Side-chain replacements in an antibody Fv modelled against SdhE

The target was the FAD assembly factor SdhE from Pseudomonadota: MSEPSQSRFKRLLFRAHHMGSNENDILFGRFAARRLSSFTPEQLDRFELLLGQTDSDLFDWVTGKSPVPAEFDHDVMAMIRTFVQTEASVP

The starting Fv, with each chain numbered sequentially, was: VH: EVQLVQSGAEVKKPGASVKVSCKASGYNFTKYVIHWVRQAPGQGLEWIGYILAILDIRTYRRKFQGRVTMTADTSTSTVYMELSSLRSEDTAVYYCARNDDEIKHYAIFAYWGQGTLVTVSS VL: DVQVTQSPSSLSASVGDRVTITCRSSQSIDDYYGYSSLSWYLHKPGKAPQLLIYEVSNRASGVPDRFSGSGSGTDFTLTISSLQPEDFATYYCQQHDFHTVTFGQGTKVEIK

Predicted complex (target, then binder):
Amino acid sequence: MSEPSQSRFKRLLFRAHHMGSNENDILFGRFAARRLSSFTPEQLDRFELLLGQTDSDLFDWVTGKSPVPAEFDHDVMAMIRTFVQTEASVP
Amino acid sequence: EVQLVQSGAEVKKPGASVKVSCKASGYNFTKYVIHWVRQAPGQGLEWIGYILAILDIRTYRRKFQGRVTMTADTSTSTVYMELSSLRSEDTAVYYCARNDDEIKHYAIFAYWGQGTLVTVSS
Amino acid sequence: DVQVTQSPSSLSASVGDRVTITCRSSQSIDDYYGYSSLSWYLHKPGKAPQLLIYEVSNRASGVPDRFSGSGSGTDFTLTISSLQPEDFATYYCQQHDFHTVTFGQGTKVEIK
């Protein structure tokens, strides 16, 4: 299917809410709902690659339980980590 | 096996607060969303909000914002829902609930506590 | 917020009857893949609610096959193909989105 930017946004928003664990569904779903509409195509690419990683790895990286791998140590990861520390608990 | 066991019935006067507990067993409670739902006499089910303990995340229905507080005690695997400034219309049975792992969405309530009757009367 | 409204608010039926309850949302609740986050619960006096149907048409574990769900967009139905004595209860539809959960007002099913 051709993916216009709005269709891609809706697909990635769905994926962020259906990660496979409750904590990641809420964390990544809230992040996507608040930030994804302002992403560039390159930032959407980076976000999409993160959604392909395992739930445990993602959770450990964004909460600081494990170091972020160099290949994922980019602006989108930094946004998510800031979101976890400052905005995730705010409705 | 998943179990949610709630505290016993409460009788309160208008203006007071009530704190209902929901003790979880049979799973790693911090990684699951616990919802609170109530039913007033002759009324339907009403969602209050949820807490996810591992991230300290809370979401409350707008109607309850400012009157409800949900907390968790990980050492006892217990979630609490406190409702303040009680009115007679807060008389209800209060339930805690969570999803099933197989259903894959946190807002589908497969497991329920037994309910706690809170009566608010003069 | 999305509102859901059930119809009818109550009904009386005999054992063996086919019963249909409808749930209408204030706006389409289909997701990107065309699935909808709508569930059905049964609630009997003195007992906790029981999940019957999730994501429109999936029966929860242990739910008899006389219960079925259907619908899309704004219109959803719960059907009991042959009402049994134990089916006396109030039925609720439930919608959820990213932030909130909304129940319908309920449909009381009374056995004649």

All structures and binding effects described here were computed rather than measured.

Step 1. Heavy V33N + light F98H replaced a CDR-H1 valine that grazed target Asn22 and Ile26 and a CDR-L3 phenylalanine that lay against target Leu13 and His17. The variant was predicted to bind far worse than the start and could not be placed reliably. Lost hydrophobic surface was a plausible cause, though neither replacement was isolated.

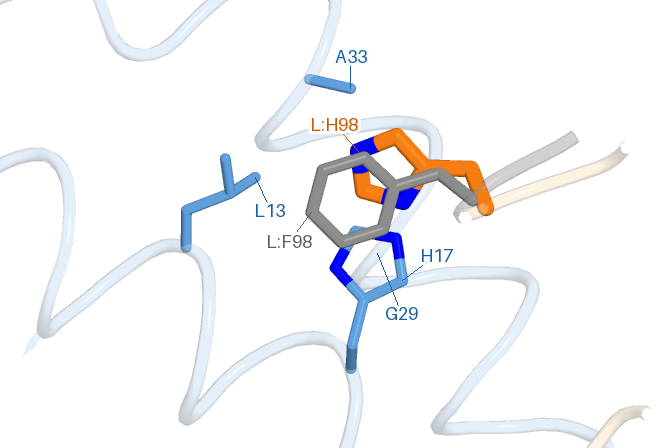
Light F98H overlaid on the earlier pose, with the old side chain in gray, the new one in orange, and target Leu13, His17, Gly29 and Ala33 in blue. Throughout, dashed lines are the polar contacts of just the one model drawn; the discussion ignores those that don't recur across predictions.

Step 2. Heavy L52W enlarged a CDR-H2 leucine that rested on target Glu23 and Ile26. Computed binding fell sharply. No reliable pose emerged, suggesting that the site lacked room for an indole ring.

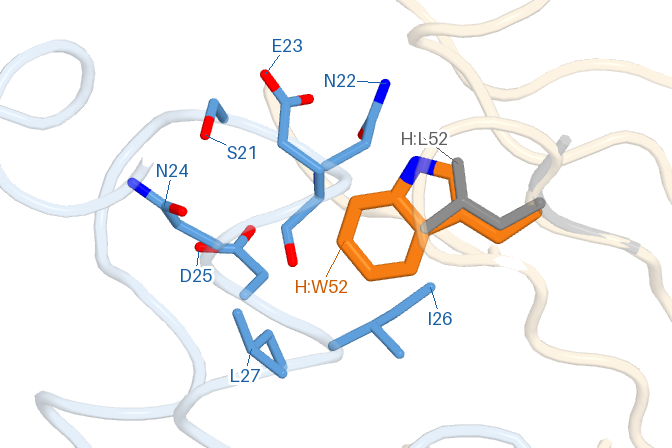
Heavy L52W overlaid on the earlier pose, beside target Ser21 through Leu27.

Step 3. Heavy I57F changed a CDR-H2 isoleucine in contact with target Ile26 and Ala88. It was predicted to strengthen binding and became the running best. The ring reached target Leu27, Arg30, Phe83, Val84, Glu87 and Ala88, while heavy Arg58 and Tyr60 met target Pro91. The broad aromatic face probably bridged two helical segments better than isoleucine could.

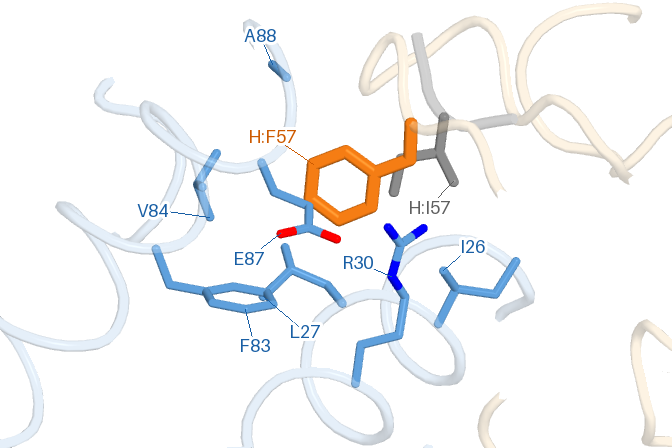
Heavy I57F among target Ile26, Leu27, Arg30, Phe83, Val84, Glu87 and Ala88.

Step 4. Light Y32E replaced a CDR-L1 tyrosine that hydrogen-bonded to target Glu3 and lay along Ser7, Lys10 and Arg11. Computed binding was essentially unchanged, and the tyrosine was kept. Glutamate made no lasting contact, but light Tyr33 picked up target Lys10 and Arg11, which may have compensated.

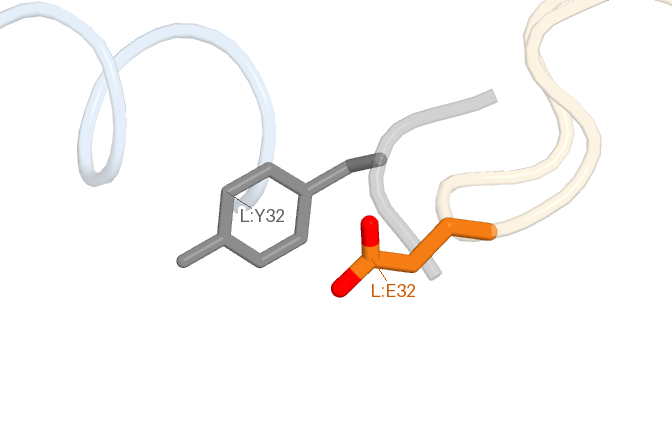
Light Y32E, with the old binder overlaid on the new pose and no target residue near enough to draw.

Step 5. Heavy F57L removed the ring spanning the target helices around Leu27 and Val84. The predicted effect was negative. Leucine touched target Ile26, Ala88 and Ser89, much as isoleucine had, suggesting that hydrophobicity without the ring's size and shape was insufficient.

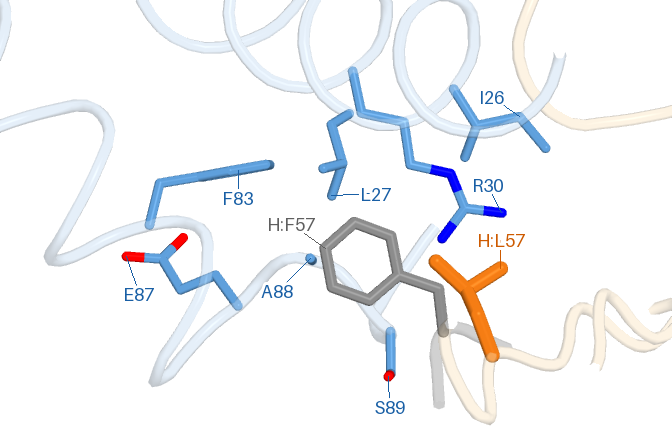
Heavy F57L near target Ile26, Leu27, Arg30, Ala88 and Ser89.

Step 6. Heavy F57E + light Y32T replaced the same ring and the tyrosine lying along target Ser7, Lys10 and Arg11. The pair was predicted to weaken binding greatly. Glutamate formed a salt bridge with target Arg30, threonine only brushed target Lys10, and the contacts with target Pro91 disappeared. Since step 4 had tolerated loss of the tyrosine, the likelier cause was trading broad aromatic packing for an ion pair.

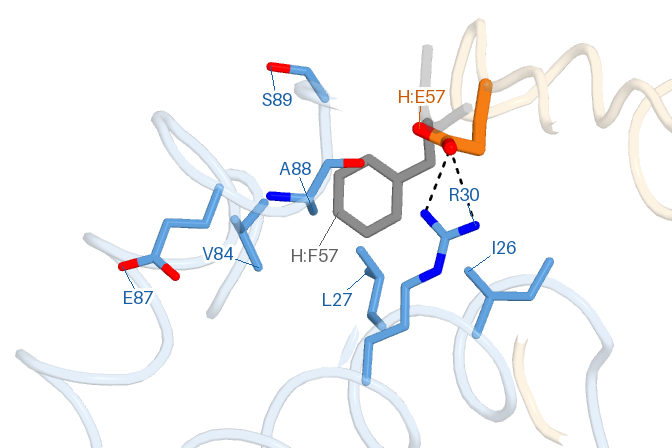
Heavy F57E near target Leu27, Arg30, Val84, Glu87 and Ala88.

Step 7. Heavy D56N + heavy F109L + light H96S altered a CDR-H2 aspartate at the edge of target Glu87 and Ala88, plus CDR-H3 and CDR-L3 residues without stable target contacts. Computed binding went up, and all three were carried forward. Heavy Asn56 packed against target Ala88 and hydrogen-bonded to its backbone, while the other two stayed out of contact. An amide can donate such a bond and would avoid repelling target Glu87, but indirect contributions from the other replacements remained possible.

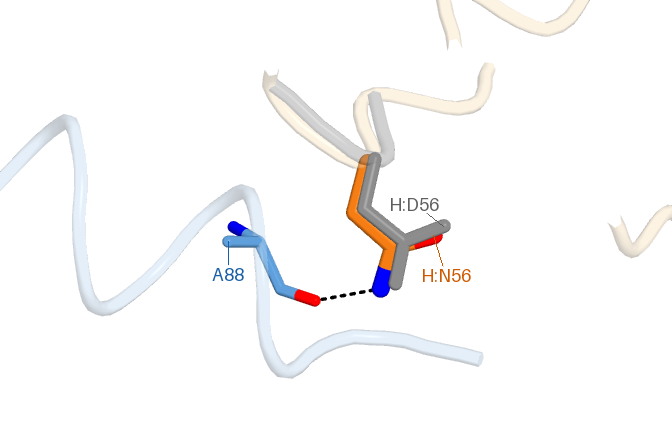
Heavy D56N beside target Ala88.

Step 8. Heavy F57I + light H99L exchanged the helix-bridging ring and a CDR-L3 histidine that touched target Arg30 and Ala33. The variant was predicted to bind worse than the running best. Isoleucine reached only target Ile26 and Arg30, and leucine kept only Arg30. The result fitted the earlier preference for phenylalanine, although the light-chain replacement may have contributed.

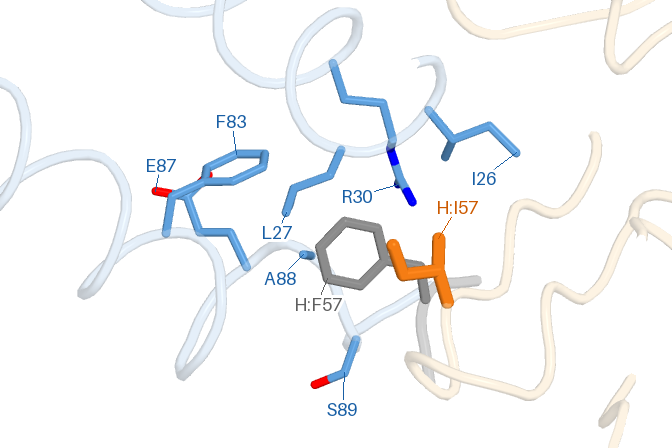
Heavy F57I near target Ile26, Leu27, Arg30, Phe83 and Ala88.

Step 9. Heavy V33P replaced the CDR-H1 valine, which by then rested on target Ile26. The predicted effect was positive, and proline entered the running best. It touched both target Asn22 and Ile26; its compact ring may have fitted this surface closely while stiffening the loop.

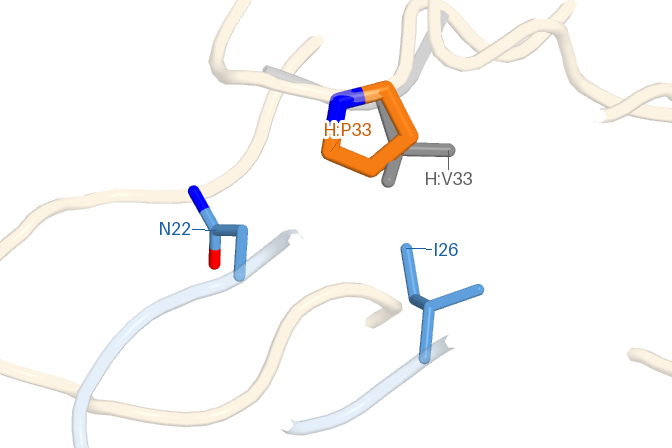
Heavy V33P beside target Asn22 and Ile26.

Step 10. Heavy Y32S + heavy L55R changed a CDR-H1 tyrosine that skimmed target Asn22 and a CDR-H2 leucine seated on target Leu27 and Phe59. Computed binding dropped steeply. Serine hydrogen-bonded to target Asn22 and arginine lay on target Phe59 and Thr63, but heavy Asn56 and Arg58 lost their bonds to the target Ala88 backbone. A charge on this hydrophobic patch was a plausible cause, though it was not tested alone.

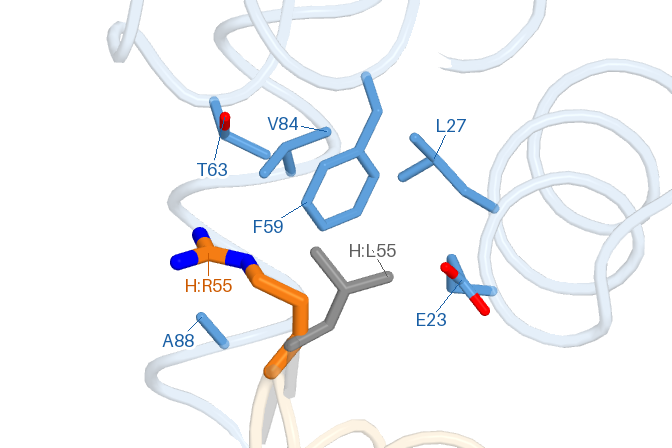
Heavy L55R near target Glu23, Leu27, Phe59 and Thr63.

Step 11. Heavy L52H + heavy I54V + light D31N replaced the leucine on target Glu23 and Ile26, a CDR-H2 isoleucine on target Phe59, and a CDR-L1 aspartate on target Phe14. The combination was expected to hurt binding severely. Histidine kept the leucine's partners, valine scarcely reached Phe59, and asparagine held no stable contact. Thinner packing and a polar ring beside target Ile26 may have acted together.

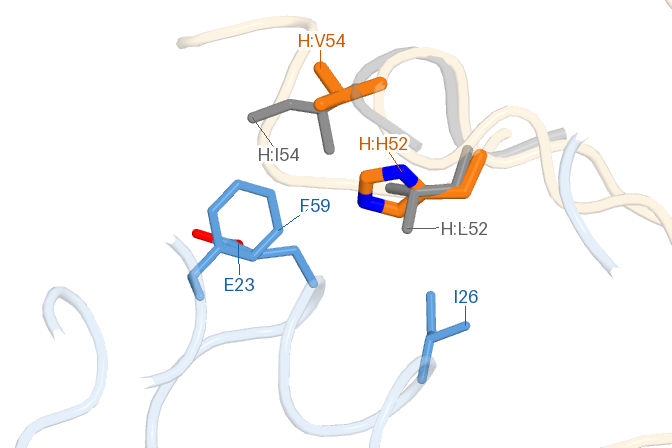
Heavy L52H + heavy I54V with target Glu23, Ile26 and Phe59.

Step 12. Heavy I54R put a charge in place of the isoleucine on target Phe59. Predicted binding stayed about level, and the running best was retained. Arginine preserved that contact and added a salt bridge with target Glu23, whose benefit was perhaps offset by the cost of stripping water from the charges.

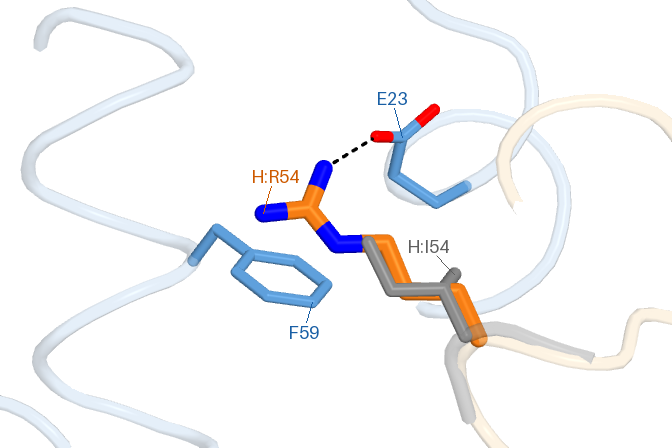
Heavy I54R beside target Glu23 and Phe59.

Step 13. Heavy L55D + light Y32N replaced the leucine on target Leu27 and Phe59 and the tyrosine along target Ser7, Lys10 and Arg11. The variant was predicted to bind much worse, and its placement was too uncertain to assign contacts. Given steps 4 and 10, suspicion fell mainly on the aspartate, a charge facing hydrophobic residues near acidic target Glu23.

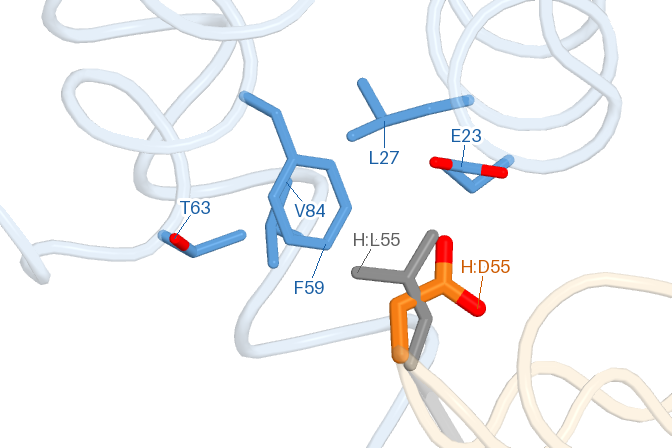
Heavy L55D overlaid on the earlier pose, near target Glu23, Leu27 and Phe59.

Step 14. Heavy Y106Q + heavy A107F changed a CDR-H3 tyrosine lying on target His17, Asp25 and Ile26, and an adjacent alanine without stable target contact. The pair was predicted to strengthen binding, and both were kept. Glutamine packed against target Asn22, Asp25 and Ile26 and hydrogen-bonded to the first two, while light Tyr32 and His99 gained bonds to target Ser7 and His17, respectively. The amide probably suited this polar patch, although the phenylalanine, also out of contact, might have helped shape the loop.

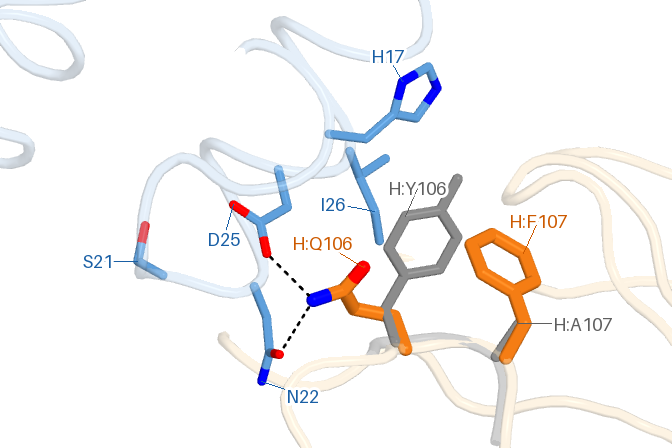
Heavy Y106Q + heavy A107F with target His17, Ser21, Asn22, Asp25 and Ile26.

Step 15. Heavy L52G removed the side chain resting on target Glu23 and Ile26. Computed binding went down markedly, and no dependable pose was obtained. Glycine presumably left a gap and loosened the loop; together with step 2, this pointed to a site sized for leucine.

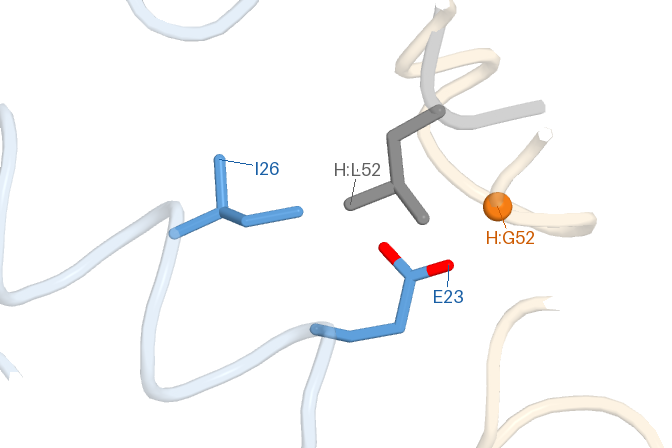
Heavy L52G beside target Glu23 and Ile26.

Step 16. Heavy Y50R + light Y33S replaced a CDR-H2 tyrosine that touched target Ile26 and hydrogen-bonded to Arg30, and a CDR-L1 tyrosine on target Phe14. The predicted effect was strongly negative. Arginine still touched Ile26 but sat close to target Arg30, serine contacted target Leu13 instead of Phe14, and heavy Gln106 lost target Asn22. Repulsion between the arginines and lost aromatic packing could both have contributed.

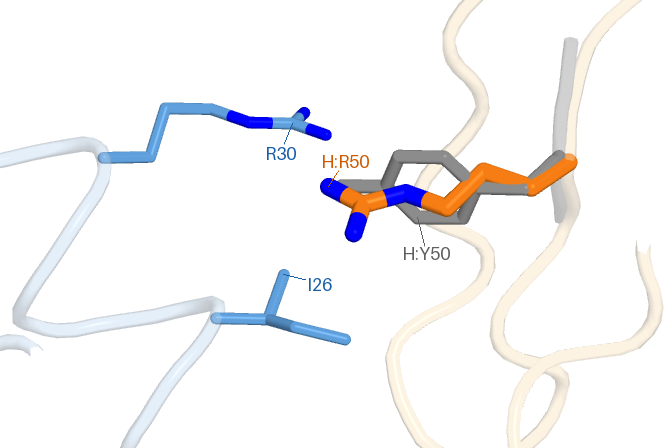
Heavy Y50R beside target Ile26 and Arg30.

The best design overall came from step 14 and was predicted to bind far better than the start, with a confidently modelled interface. It carried heavy V33P + D56N + I57F + Y106Q + A107F + F109L and light H96S: VH: EVQLVQSGAEVKKPGASVKVSCKASGYNFTKYPIHWVRQAPGQGLEWIGYILAILNFRTYRRKFQGRVTMTADTSTSTVYMELSSLRSEDTAVYYCARNDDEIKHQFILAYWGQGTLVTVSS VL: DVQVTQSPSSLSASVGDRVTITCRSSQSIDDYYGYSSLSWYLHKPGKAPQLLIYEVSNRASGVPDRFSGSGSGTDFTLTISSLQPEDFATYYCQQSDFHTVTFGQGTKVEIK

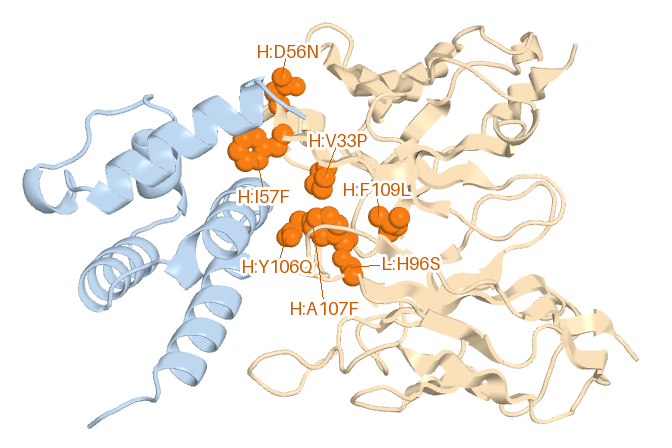
The final complex, with the target in pale blue, the binder in pale orange, and side chains differing from the start as orange spheres.

The predictions favored a hydrophobic CDR-H2 core, most clearly heavy Leu52 on target Glu23 and Ile26, and aromatic heavy Phe57 between the target helices bearing Leu27 and Val84. Compact heavy Pro33 beside target Ile26 was also preferred. Evidence from combined replacements supported heavy Leu55 on target Leu27 and Phe59, heavy Tyr50 at target Arg30, and neutral amides at heavy 56 and 106, the former bonding to the target Ala88 backbone and the latter to target Asn22 and Asp25. Light-chain aromatics covered target Phe14 and His17, though their separate contributions were unresolved. Light 32 tolerated glutamate and heavy 54 tolerated arginine, both without predicted gain. The predictions disfavored a much larger or smaller residue at heavy 52 and loss of the ring at heavy 57, and, less certainly, either charge at heavy 55 or a positive charge at heavy 50.